Substitutions in an antibody Fv designed against a MafI family immunity protein

The target was a MafI family immunity protein from Pseudomonadota, possibly a single domain of it: MSNFDVIESLFSELAIAAGSELSESERAEIQSFIDVGEYGVALETAVDIYAEEKKIPSAEVVTLIEKLALEMSMEPESVLRRFAA

The starting Fv, with heavy chain (HC) and light chain (LC) each numbered sequentially: VH: DVQLQESGPSLVKPSQTLSLTCSVTGDSVSSGWWSWIRKFPGNRLEYMGYVNSDGKTKYNPSLKSRISITRDTSKNQYYLDLNSVTTEDTATYYCANYLLDYWGQGTLVTVSA VL: DIVLTQSPATLSVTPGNSVSLSCRASQSIRFFLHWYQQKSHESPRLLIKYGDSLESGIPSRFRGRGRGTRFRLSINSVETEDFGMYFCQQRVGKSLTFGGGTKLEIK

A model of the two together, with the target as the first chain:
């Protein structure tokens, strides 16, 4: 499985885990970046939506965000800091 | 499932380099992020550092330039080198993945003259 | 960096009773606190991630709660296999750190 296939699989899991926490338009925004291969932007967008909308992510969502960061060679803490309390 | 196993000497003399190997099965060292942790007598745990999938490292500042974490992707192994050891480096050393949900069994390394 | 302070250092309990272990962070770590168990002669085992999320395969008698700087691990009706060390852990500071541990022992 290519690195891009792994990343896209993790994004699919993230969409399921996030479920109703994200609106249809929010999910579409994230997907639009995935569709054009802008995976870093897609991940940052997902985290920014949670932070900006004051949403509390489930542990499963946070774990998938960490795994996505690792697959993109990004330190998970740098991505997770975008969750403004 | 991912399995990790530490190997190396159980006794090291002061001022020498402590060198350990972690053998990984069920996952590729080249695609993951891998850590070393140690537990001192008295049950204190210390995170030592990691090597990431690009081969880049980040170390606990308290270990500064004494620590080196490297990998050999062809053997599916990664390594800890800790230079200039003293008796205060006596601990059980663990390898683990970055998220710390998979751990090796640990290996006790005693630093003694 | 972020210091995690666990209390009490030792907790003696008769099996069947319930206990609560404390972990305090020197500054807010929001919900990014994890709990580990380490029994004698074993490696650490992840129990709870992100303050309150029970790891797969961990008995439901374990419960985590807390946010910010104050966190607790509760064990309802302690069983004999629960004795050992418990550590909290965070990785949102400059370095990943563990708490000093709480030893859970038979009374």
């Amino acid at each position: 499985m290519s690195n891009f296939d792994v990343i896209e699989s993790l994004f699919s899991e993230l969409a399921i885990a996030a479920g109703s926490e994200l609106s249809e338009s929010e999910r579409a925004e994230i997907q639009s970046f995935i569709d054009v291969g802008e995976y870093g932007v897609a991940l940052e967008t997902a985290v920014d939506i949670y932070a900006e909308e004051k949403k509390i992510p489930s542990a499963e969502v946070v774990t998938l965000i960490e795994k996505l960061a690792l697959e993109m060679s990004m330190e998970p803490e740098s991505v997770l800091r975008r969750f403004a309390a | 499932d991912v399995q990790l196993q530490e190997s190396g000497p159980s006794l090291v003399k002061p001022s020498q380099t402590l060198s350990l190997t972690c053998s990984v099965t069920g996952d590729s060292v080249s695609s993951g992020w891998w850590s070393w942790i140690r537990k001192f007598p008295g049950n204190r745990l210390e995170y030592m550092g990691y090597v990431n999938s690009d081969g880049k490292t980040k170390y606990n500042p308290s270990l500064k330039s004494r620590i080196s974490i490297t990998r050999d992707t062809s053997k599916n192994q990664y390594y800890l080198d800790l230079n200039s050891v003293t008796t205060e480096d006596t601990a059980t050393y663990y390898c683990a993945n970055y998220l710390l949900d998979y751990w090796g069994q640990g290996t006790l390394v005693t630093v003694s003259a | 960096d972020i210091v995690l302070t666990q209390s009490p250092a030792t907790l003696s309990v008769t099996p069947g009773n319930s206990v609560s272990l404390s972990c305090r962070a020197s500054q807010s770590i929001r919900f990014f606190l994890h709990w580990y168990q380490q029994k004698s002669h074993e490696s650490p085992r992840l129990l709870i991630k992100y303050g309150d999320s029970l790891e797969s395969g961990i008995p439901s008698r374990f419960r985590g709660r807390g946010r910010g700087t104050r966190f607790r691990l509760s064990i309802n009706s302690v069983e004999t296999e629960d004795f050992g060390m418990y550590f909290c852990q965070q990785r949102v500071g400059k370095s990943l750190t563990f708490g000093g541990g709480t030893k859970l022992e038979i009374k």

Every structure and outcome here was computed, and none rests on a binding measurement.

Trial 1 combined LC F32L and LC R91G. Phe32, in CDR-L1, lay against target Val62 and Leu80, while Arg91, in CDR-L3, formed a salt bridge with target Glu66. The pair was predicted to be tolerated, with no real gain, so the starting design remained the parent sequence. Leu32 met target Leu80 and Phe83, and Gly91 only grazed target Glu77. LC Lys49 took over the bridge to Glu66, which may have offset the missing arginine.

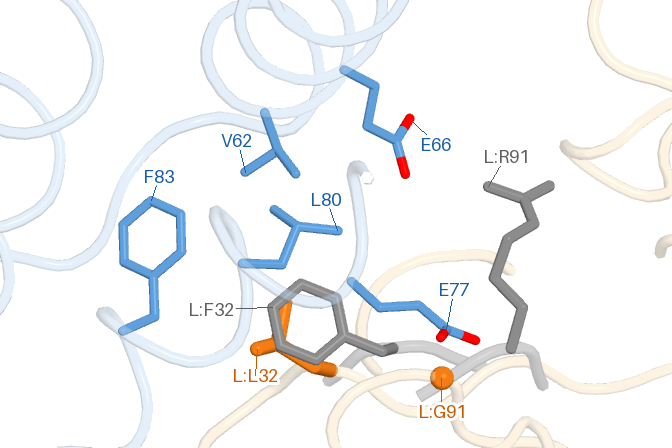
LC F32L and R91G near target Val62, Glu66, Leu80 and Phe83, with old side chains gray, new ones orange and target residues blue. Only one of the repeated predictions is pictured each time, with dashes for its possible hydrogen bonds; a bond that most other predictions lack is treated as absent in the text.

Trial 2, LC F32G, removed the ring that touched target Val62 and Leu80. This was predicted to be harmless, but was not kept. Gly32 made no lasting contact, and the LC Arg91 bridge disappeared, while LC Phe31 reached target Phe83. The ring seemed dispensable, perhaps because its neighbor could cover nearby hydrophobic surface.

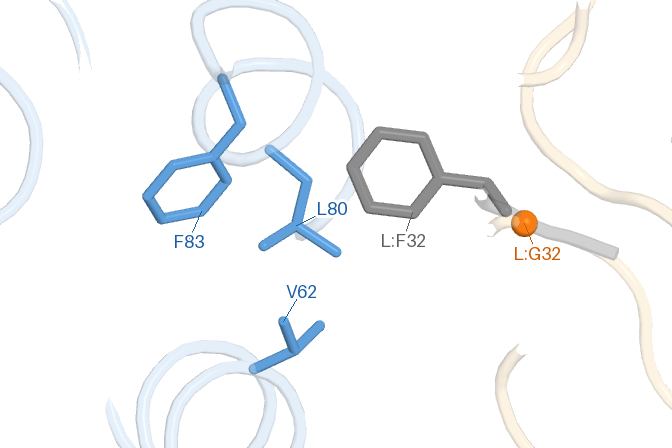
LC F32G beside target Val62, Leu80 and Phe83.

Trial 3 paired HC W33N with LC F32V. Trp33, in CDR-H1, covered target Leu70 and Ser73 through Pro76, and hydrogen-bonded to the Leu70 backbone; Phe32 touched target Val62 and Leu80. Predicted affinity decreased, and the variant could not be placed reliably on the target. Since position 32 had accepted even glycine, losing the broad indole ring was the likelier cause.

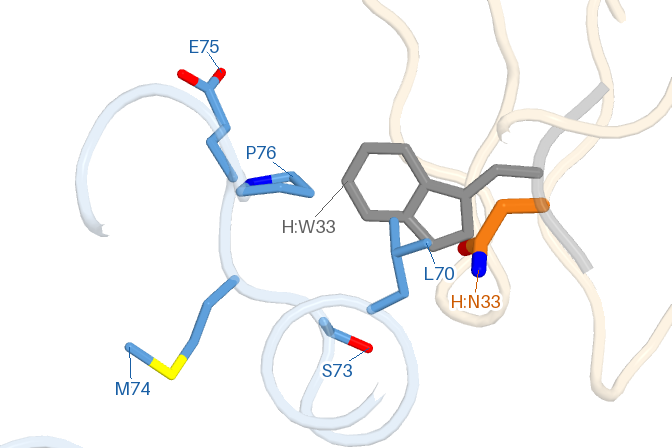
HC W33N beside target Leu70, Ser73, Met74, Glu75 and Pro76.

Trial 4 made LC V92Y in CDR-L3, where valine barely reached target Glu77 and Arg81. The substitution was predicted to be highly advantageous, and the variant became the parent sequence. Tyr92 lay against Arg81 and hydrogen-bonded to it through its own backbone. LC Arg30 also bonded to the Arg81 backbone and LC Lys49 bridged to target Glu66, although LC Phe31 lost contacts. An aromatic ring offers a flat face to an arginine side chain, and probably filled space that valine could not.

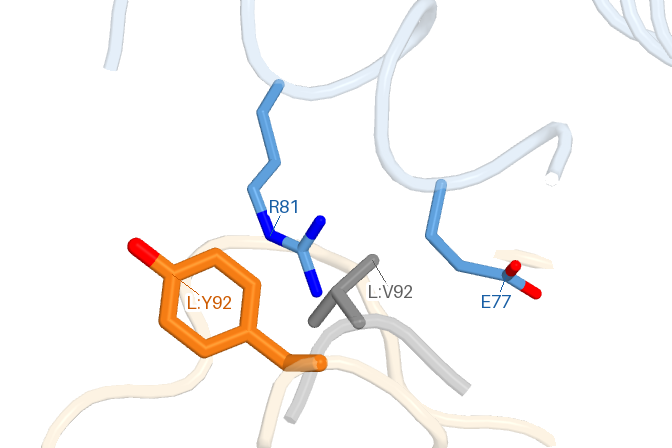
LC V92Y beside target Glu77 and Arg81.

Trial 5 combined HC D54E with the reversion LC Y92V. Asp54, in CDR-H2, hydrogen-bonded to target Ser73, and Tyr92 held target Arg81. Predicted affinity decreased sharply. Glu54 kept the bond to Ser73 and added some packing, whereas Val92 again made only glancing contact. Given trial 4, the missing tyrosine probably explained the drop.

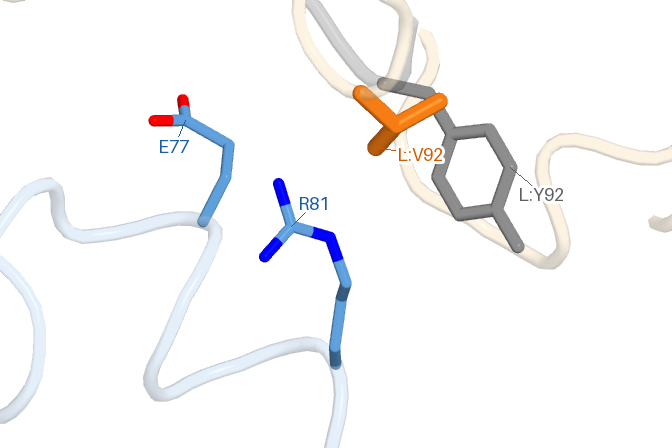
LC Y92V beside target Glu77 and Arg81.

Trial 6 tested HC Y98R in CDR-H3. The tyrosine rested on target Leu70, Pro76 and Glu77 and hydrogen-bonded to Glu77. The change was computed to be strongly unfavorable. No dependable pose emerged, so there were no new contacts to interpret; in this parent sequence, the ring's packing may have been needed to seat the Fv.

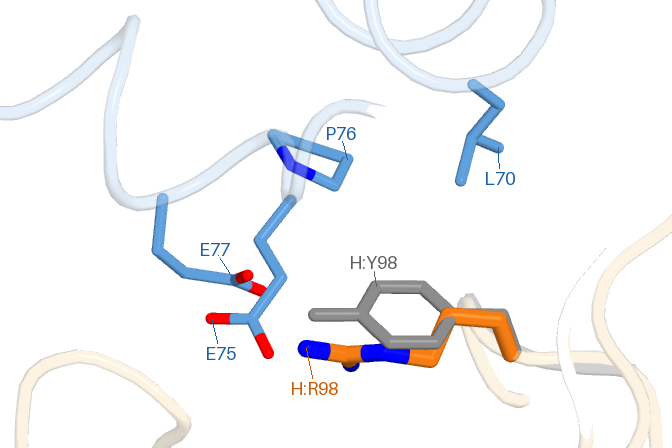
HC Y98R, overlaid on the parent's pose, with target Leu70, Glu75, Pro76 and Glu77.

Trial 7 brought together HC D54S and LC Y50F. Asp54 bonded to target Ser73, while Tyr50, in CDR-L2, touched target Val62, Glu66 and Leu80 and hydrogen-bonded to Glu66. Together they were predicted to be harmful. Ser54 preserved its bond, but Phe50 retained only Val62. The lost hydroxyl, a good donor for a carboxylate, was the more plausible cause, though neither substitution was tested alone.

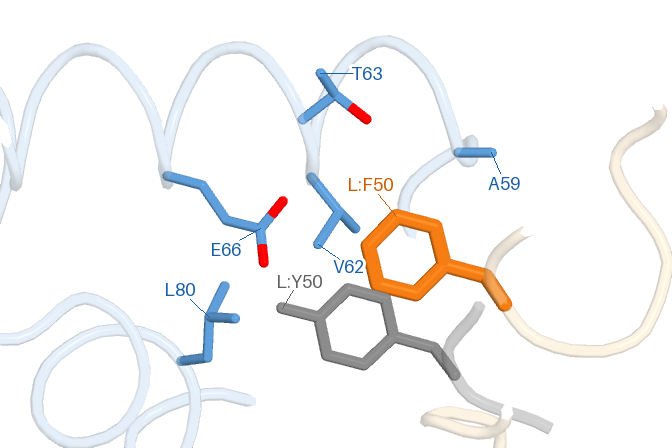
LC Y50F beside target Val62, Glu66 and Leu80.

In trial 8, LC Y50A cut back the same tyrosine, with its contacts to target Val62, Glu66 and Leu80, to a methyl group. This was predicted to be severely damaging, and the model found no convincing pose. Losing ring and hydroxyl together apparently removed an anchor.

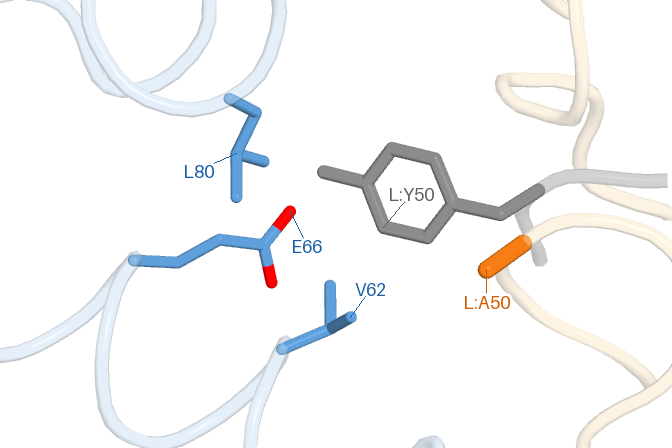
LC Y50A beside target Val62, Glu66 and Leu80.

Trial 9 combined HC S53T and LC R30L. Ser53, in CDR-H2, hydrogen-bonded to target Ser73. Arg30, in CDR-L1, bonded to the backbone of target Arg81, Phe83 and Ala84 and touched Ala85. Predicted affinity increased, and both substitutions entered the parent sequence. Thr53 kept the Ser73 bond, Leu30 settled against Phe83, and the pose shifted, returning LC Phe31 to target Pro57 and Val62. Hydrophobic packing may have been worth more than exposed hydrogen bonds that compete with water, but the gain could not be assigned to either substitution.

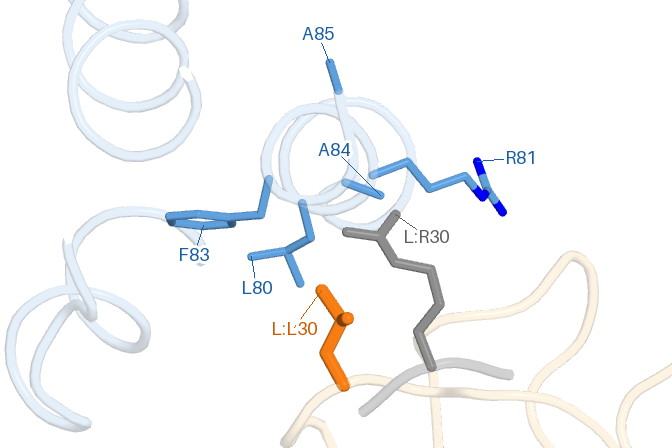
LC R30L beside target Arg81, Phe83, Ala84 and Ala85.

Trial 10, LC F32Y, added a hydroxyl to a ring that now sat among target Val62, Leu80 and Phe83. Predicted affinity decreased steeply. Tyr32 touched Leu80 and bonded to its backbone, but left the other two residues, and the LC Arg91 bridge to target Glu66 broke. Smaller residues had been tolerated earlier, even without that bridge, so the likely problem was fitting a longer, polar-tipped side chain into a hydrophobic patch.

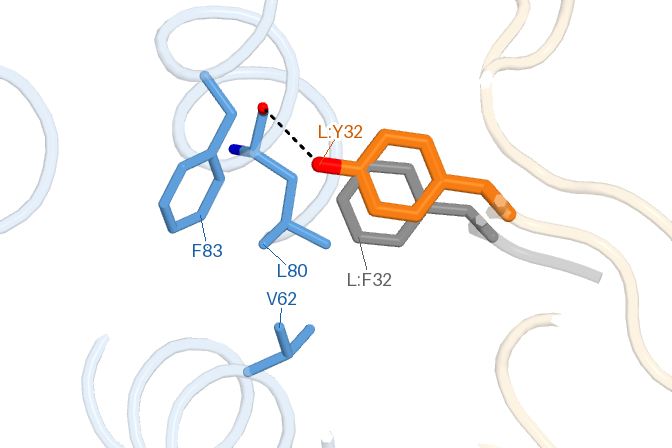
LC F32Y beside target Val62, Leu80 and Phe83.

Trial 11 made LC Y50E. In this parent sequence the tyrosine lay along target Ala59, Val62, Thr63 and Glu66, still bonding to Glu66. The substitution was computed to be unfavorable. Glu50 kept Ala59 and Val62 but brought a negative charge close to Glu66, probably turning an attraction into a repulsion.

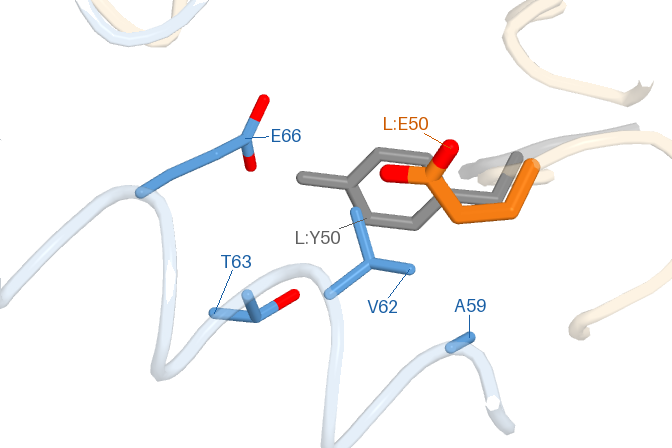
LC Y50E beside target Ala59, Val62, Thr63 and Glu66.

Trial 12 tried LC S53M in CDR-L2, where serine just brushed target Ala59. Predicted affinity was essentially unchanged, and the parent sequence stayed. Met53 reached target Val62 in a shifted pose, while LC Phe31 moved from target Pro57 and Val62 to Phe83. The contacts seemed to have been traded with no net benefit.

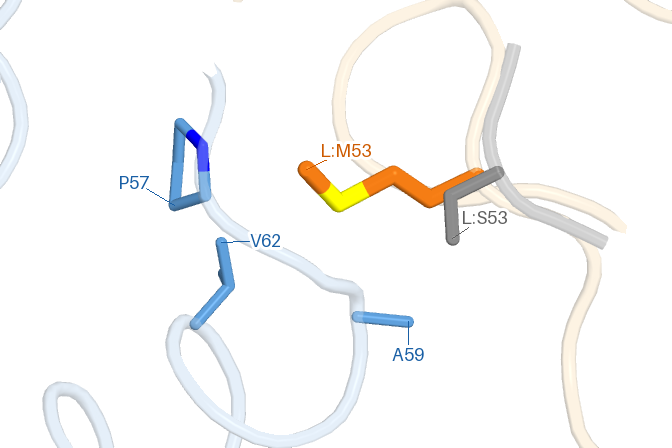
LC S53M with target Pro57, Ala59 and Val62, the old binder overlaid on the new pose.

Trial 13 paired LC Y50N with LC G93L. Tyr50 spanned target Ala59, Val62, Thr63 and Glu66, and the backbone of Gly93, in CDR-L3, hydrogen-bonded to target Arg81. The combination was predicted to be damaging. Asn50 scarcely touched Val62, Leu93 lost the backbone bond, and LC Lys49 replaced LC Arg91 at Glu66. Asparagine was probably too short to stand in for tyrosine, though either substitution could have contributed.

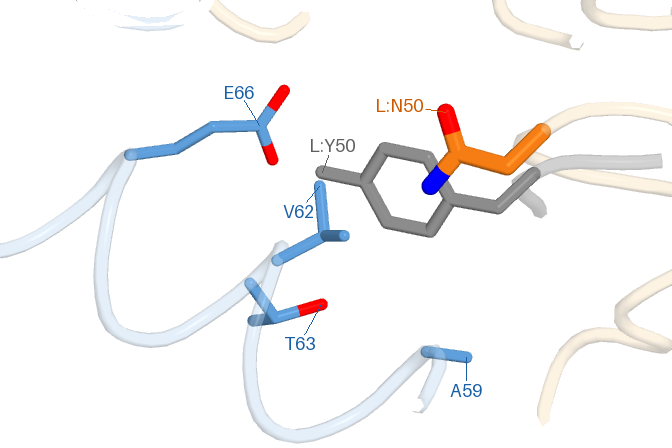
LC Y50N beside target Ala59, Val62, Thr63 and Glu66.

Trial 14 combined HC L99P and LC F31L. Leu99, in CDR-H3, contacted target Glu66 and Leu70, and Phe31, in CDR-L1, covered target Pro57 and Val62. The pair was predicted to be harmful. Pro99 gave up Leu70, Leu31 hardly reached Pro57, and HC Tyr50 lost its hydrogen bond to target Glu75. Reduced hydrophobic coverage at either site, or proline's constraint on the loop, could have been responsible.

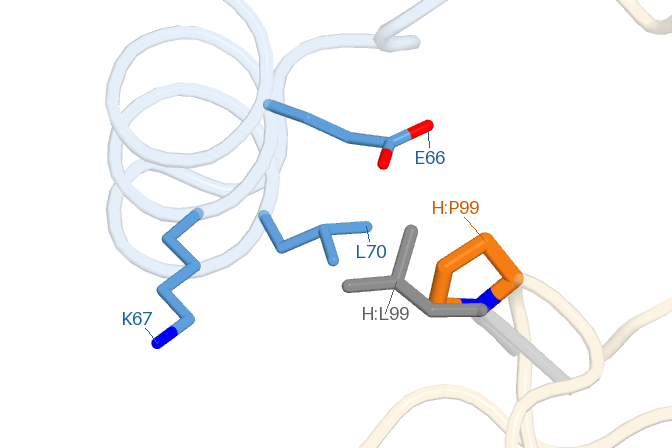
HC L99P beside target Glu66, Lys67 and Leu70.

Trial 15 revisited HC Y98R, now in a parent sequence carrying HC Thr53 and LC Leu30. Here Tyr98 touched target Leu70 and Pro76 and hydrogen-bonded to Glu77. This time the substitution was predicted to be helpful, and it was carried forward. Arg98 stayed against Leu70 and formed a salt bridge with Glu77. LC Tyr92 gained target Leu80, while LC Gly93 lost its bond to target Arg81. The pose shift of trial 9 may have positioned arginine to pair with the acid, a reminder that a substitution's effect depends on its background.

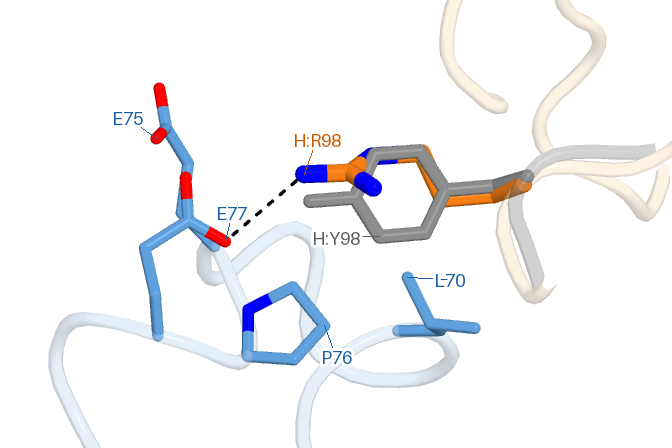
HC Y98R beside target Leu70, Glu75, Pro76 and Glu77.

Trial 16 made LC G93A, at a glycine now only skimming target Glu77 and Arg81. Predicted affinity decreased. Ala93 was equally peripheral, and LC Tyr92 lost target Leu80 while other contacts appeared, including a bridge from LC Arg91 to Glu77. The contacts gave no clear explanation; the loop may have needed glycine's backbone freedom.

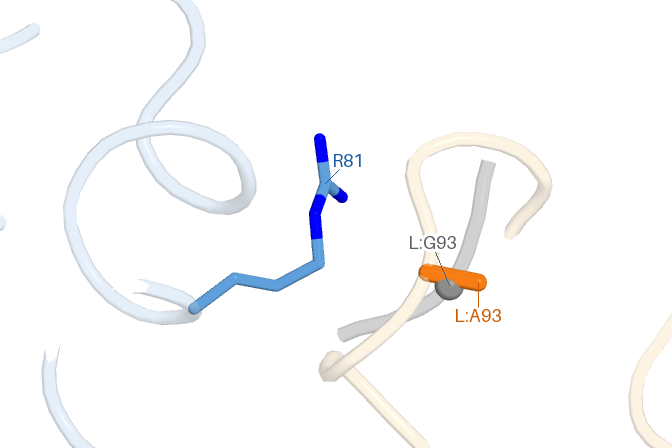
LC G93A beside target Arg81.

Trial 17 combined HC W33R and LC Y92E. Trp33 covered target Leu70 and Ser73 through Glu75 and bonded to the Leu70 backbone, while Tyr92 lay against target Leu80 and Arg81. The pair was computed to be strongly unfavorable, and no trustworthy pose was found. Although the new charges looked complementary to Glu75 and Arg81, they presumably could not replace the two rings, whose separate shares remained unknown.

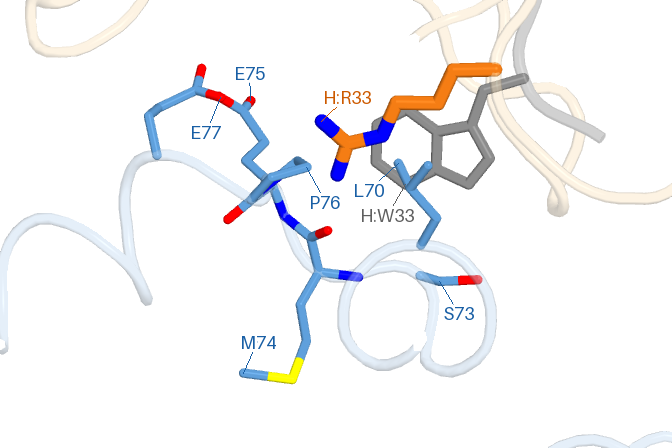
HC W33R, overlaid on the parent's pose, with target Leu70 and Ser73 through Glu77.

The best design came from trial 15 and carried HC S53T, HC Y98R, LC R30L and LC V92Y. Its interface was modelled with confidence, and its predicted affinity was far above that of the start.

Its sequence was: VH: DVQLQESGPSLVKPSQTLSLTCSVTGDSVSSGWWSWIRKFPGNRLEYMGYVNTDGKTKYNPSLKSRISITRDTSKNQYYLDLNSVTTEDTATYYCANRLLDYWGQGTLVTVSA VL: DIVLTQSPATLSVTPGNSVSLSCRASQSILFFLHWYQQKSHESPRLLIKYGDSLESGIPSRFRGRGRGTRFRLSINSVETEDFGMYFCQQRYGKSLTFGGGTKLEIK

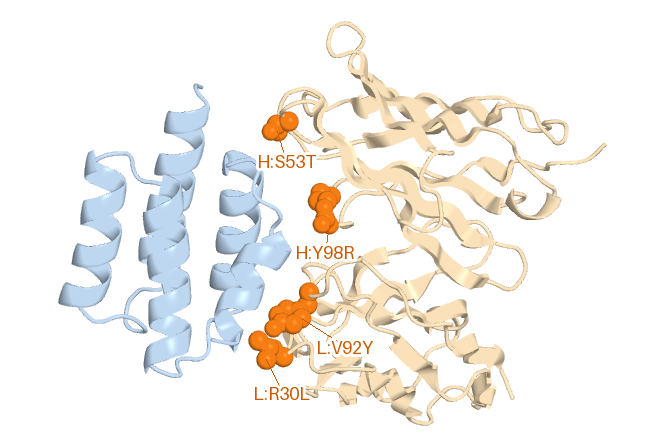
The whole final complex, with the target pale blue, the binder pale orange and side chains that differ from the start as orange spheres.

Overall, the predictions favored three aromatic anchors: HC Trp33 over target Leu70 and the following loop, LC Tyr50 along target Ala59 to Glu66, and LC Tyr92 against target Leu80 and Arg81. The evidence for Trp33 came only from paired substitutions. The best design covered the remaining hydrophobic surface with LC Leu30, Phe31 and Phe32 and HC Leu99, and met target Ser73 with the small polar HC Thr53 and Asp54. It answered the target's acids with donors or positive charges: LC Tyr50 and Arg91 for Glu66, HC Tyr50 and Lys58 for Glu75, and HC Arg98 for Glu77, the last favored only after the trial 9 substitutions. The predictions argued against shrinking the anchors, placing an acid beside target Glu66, putting tyrosine at LC position 32, or adding a side chain at LC Gly93.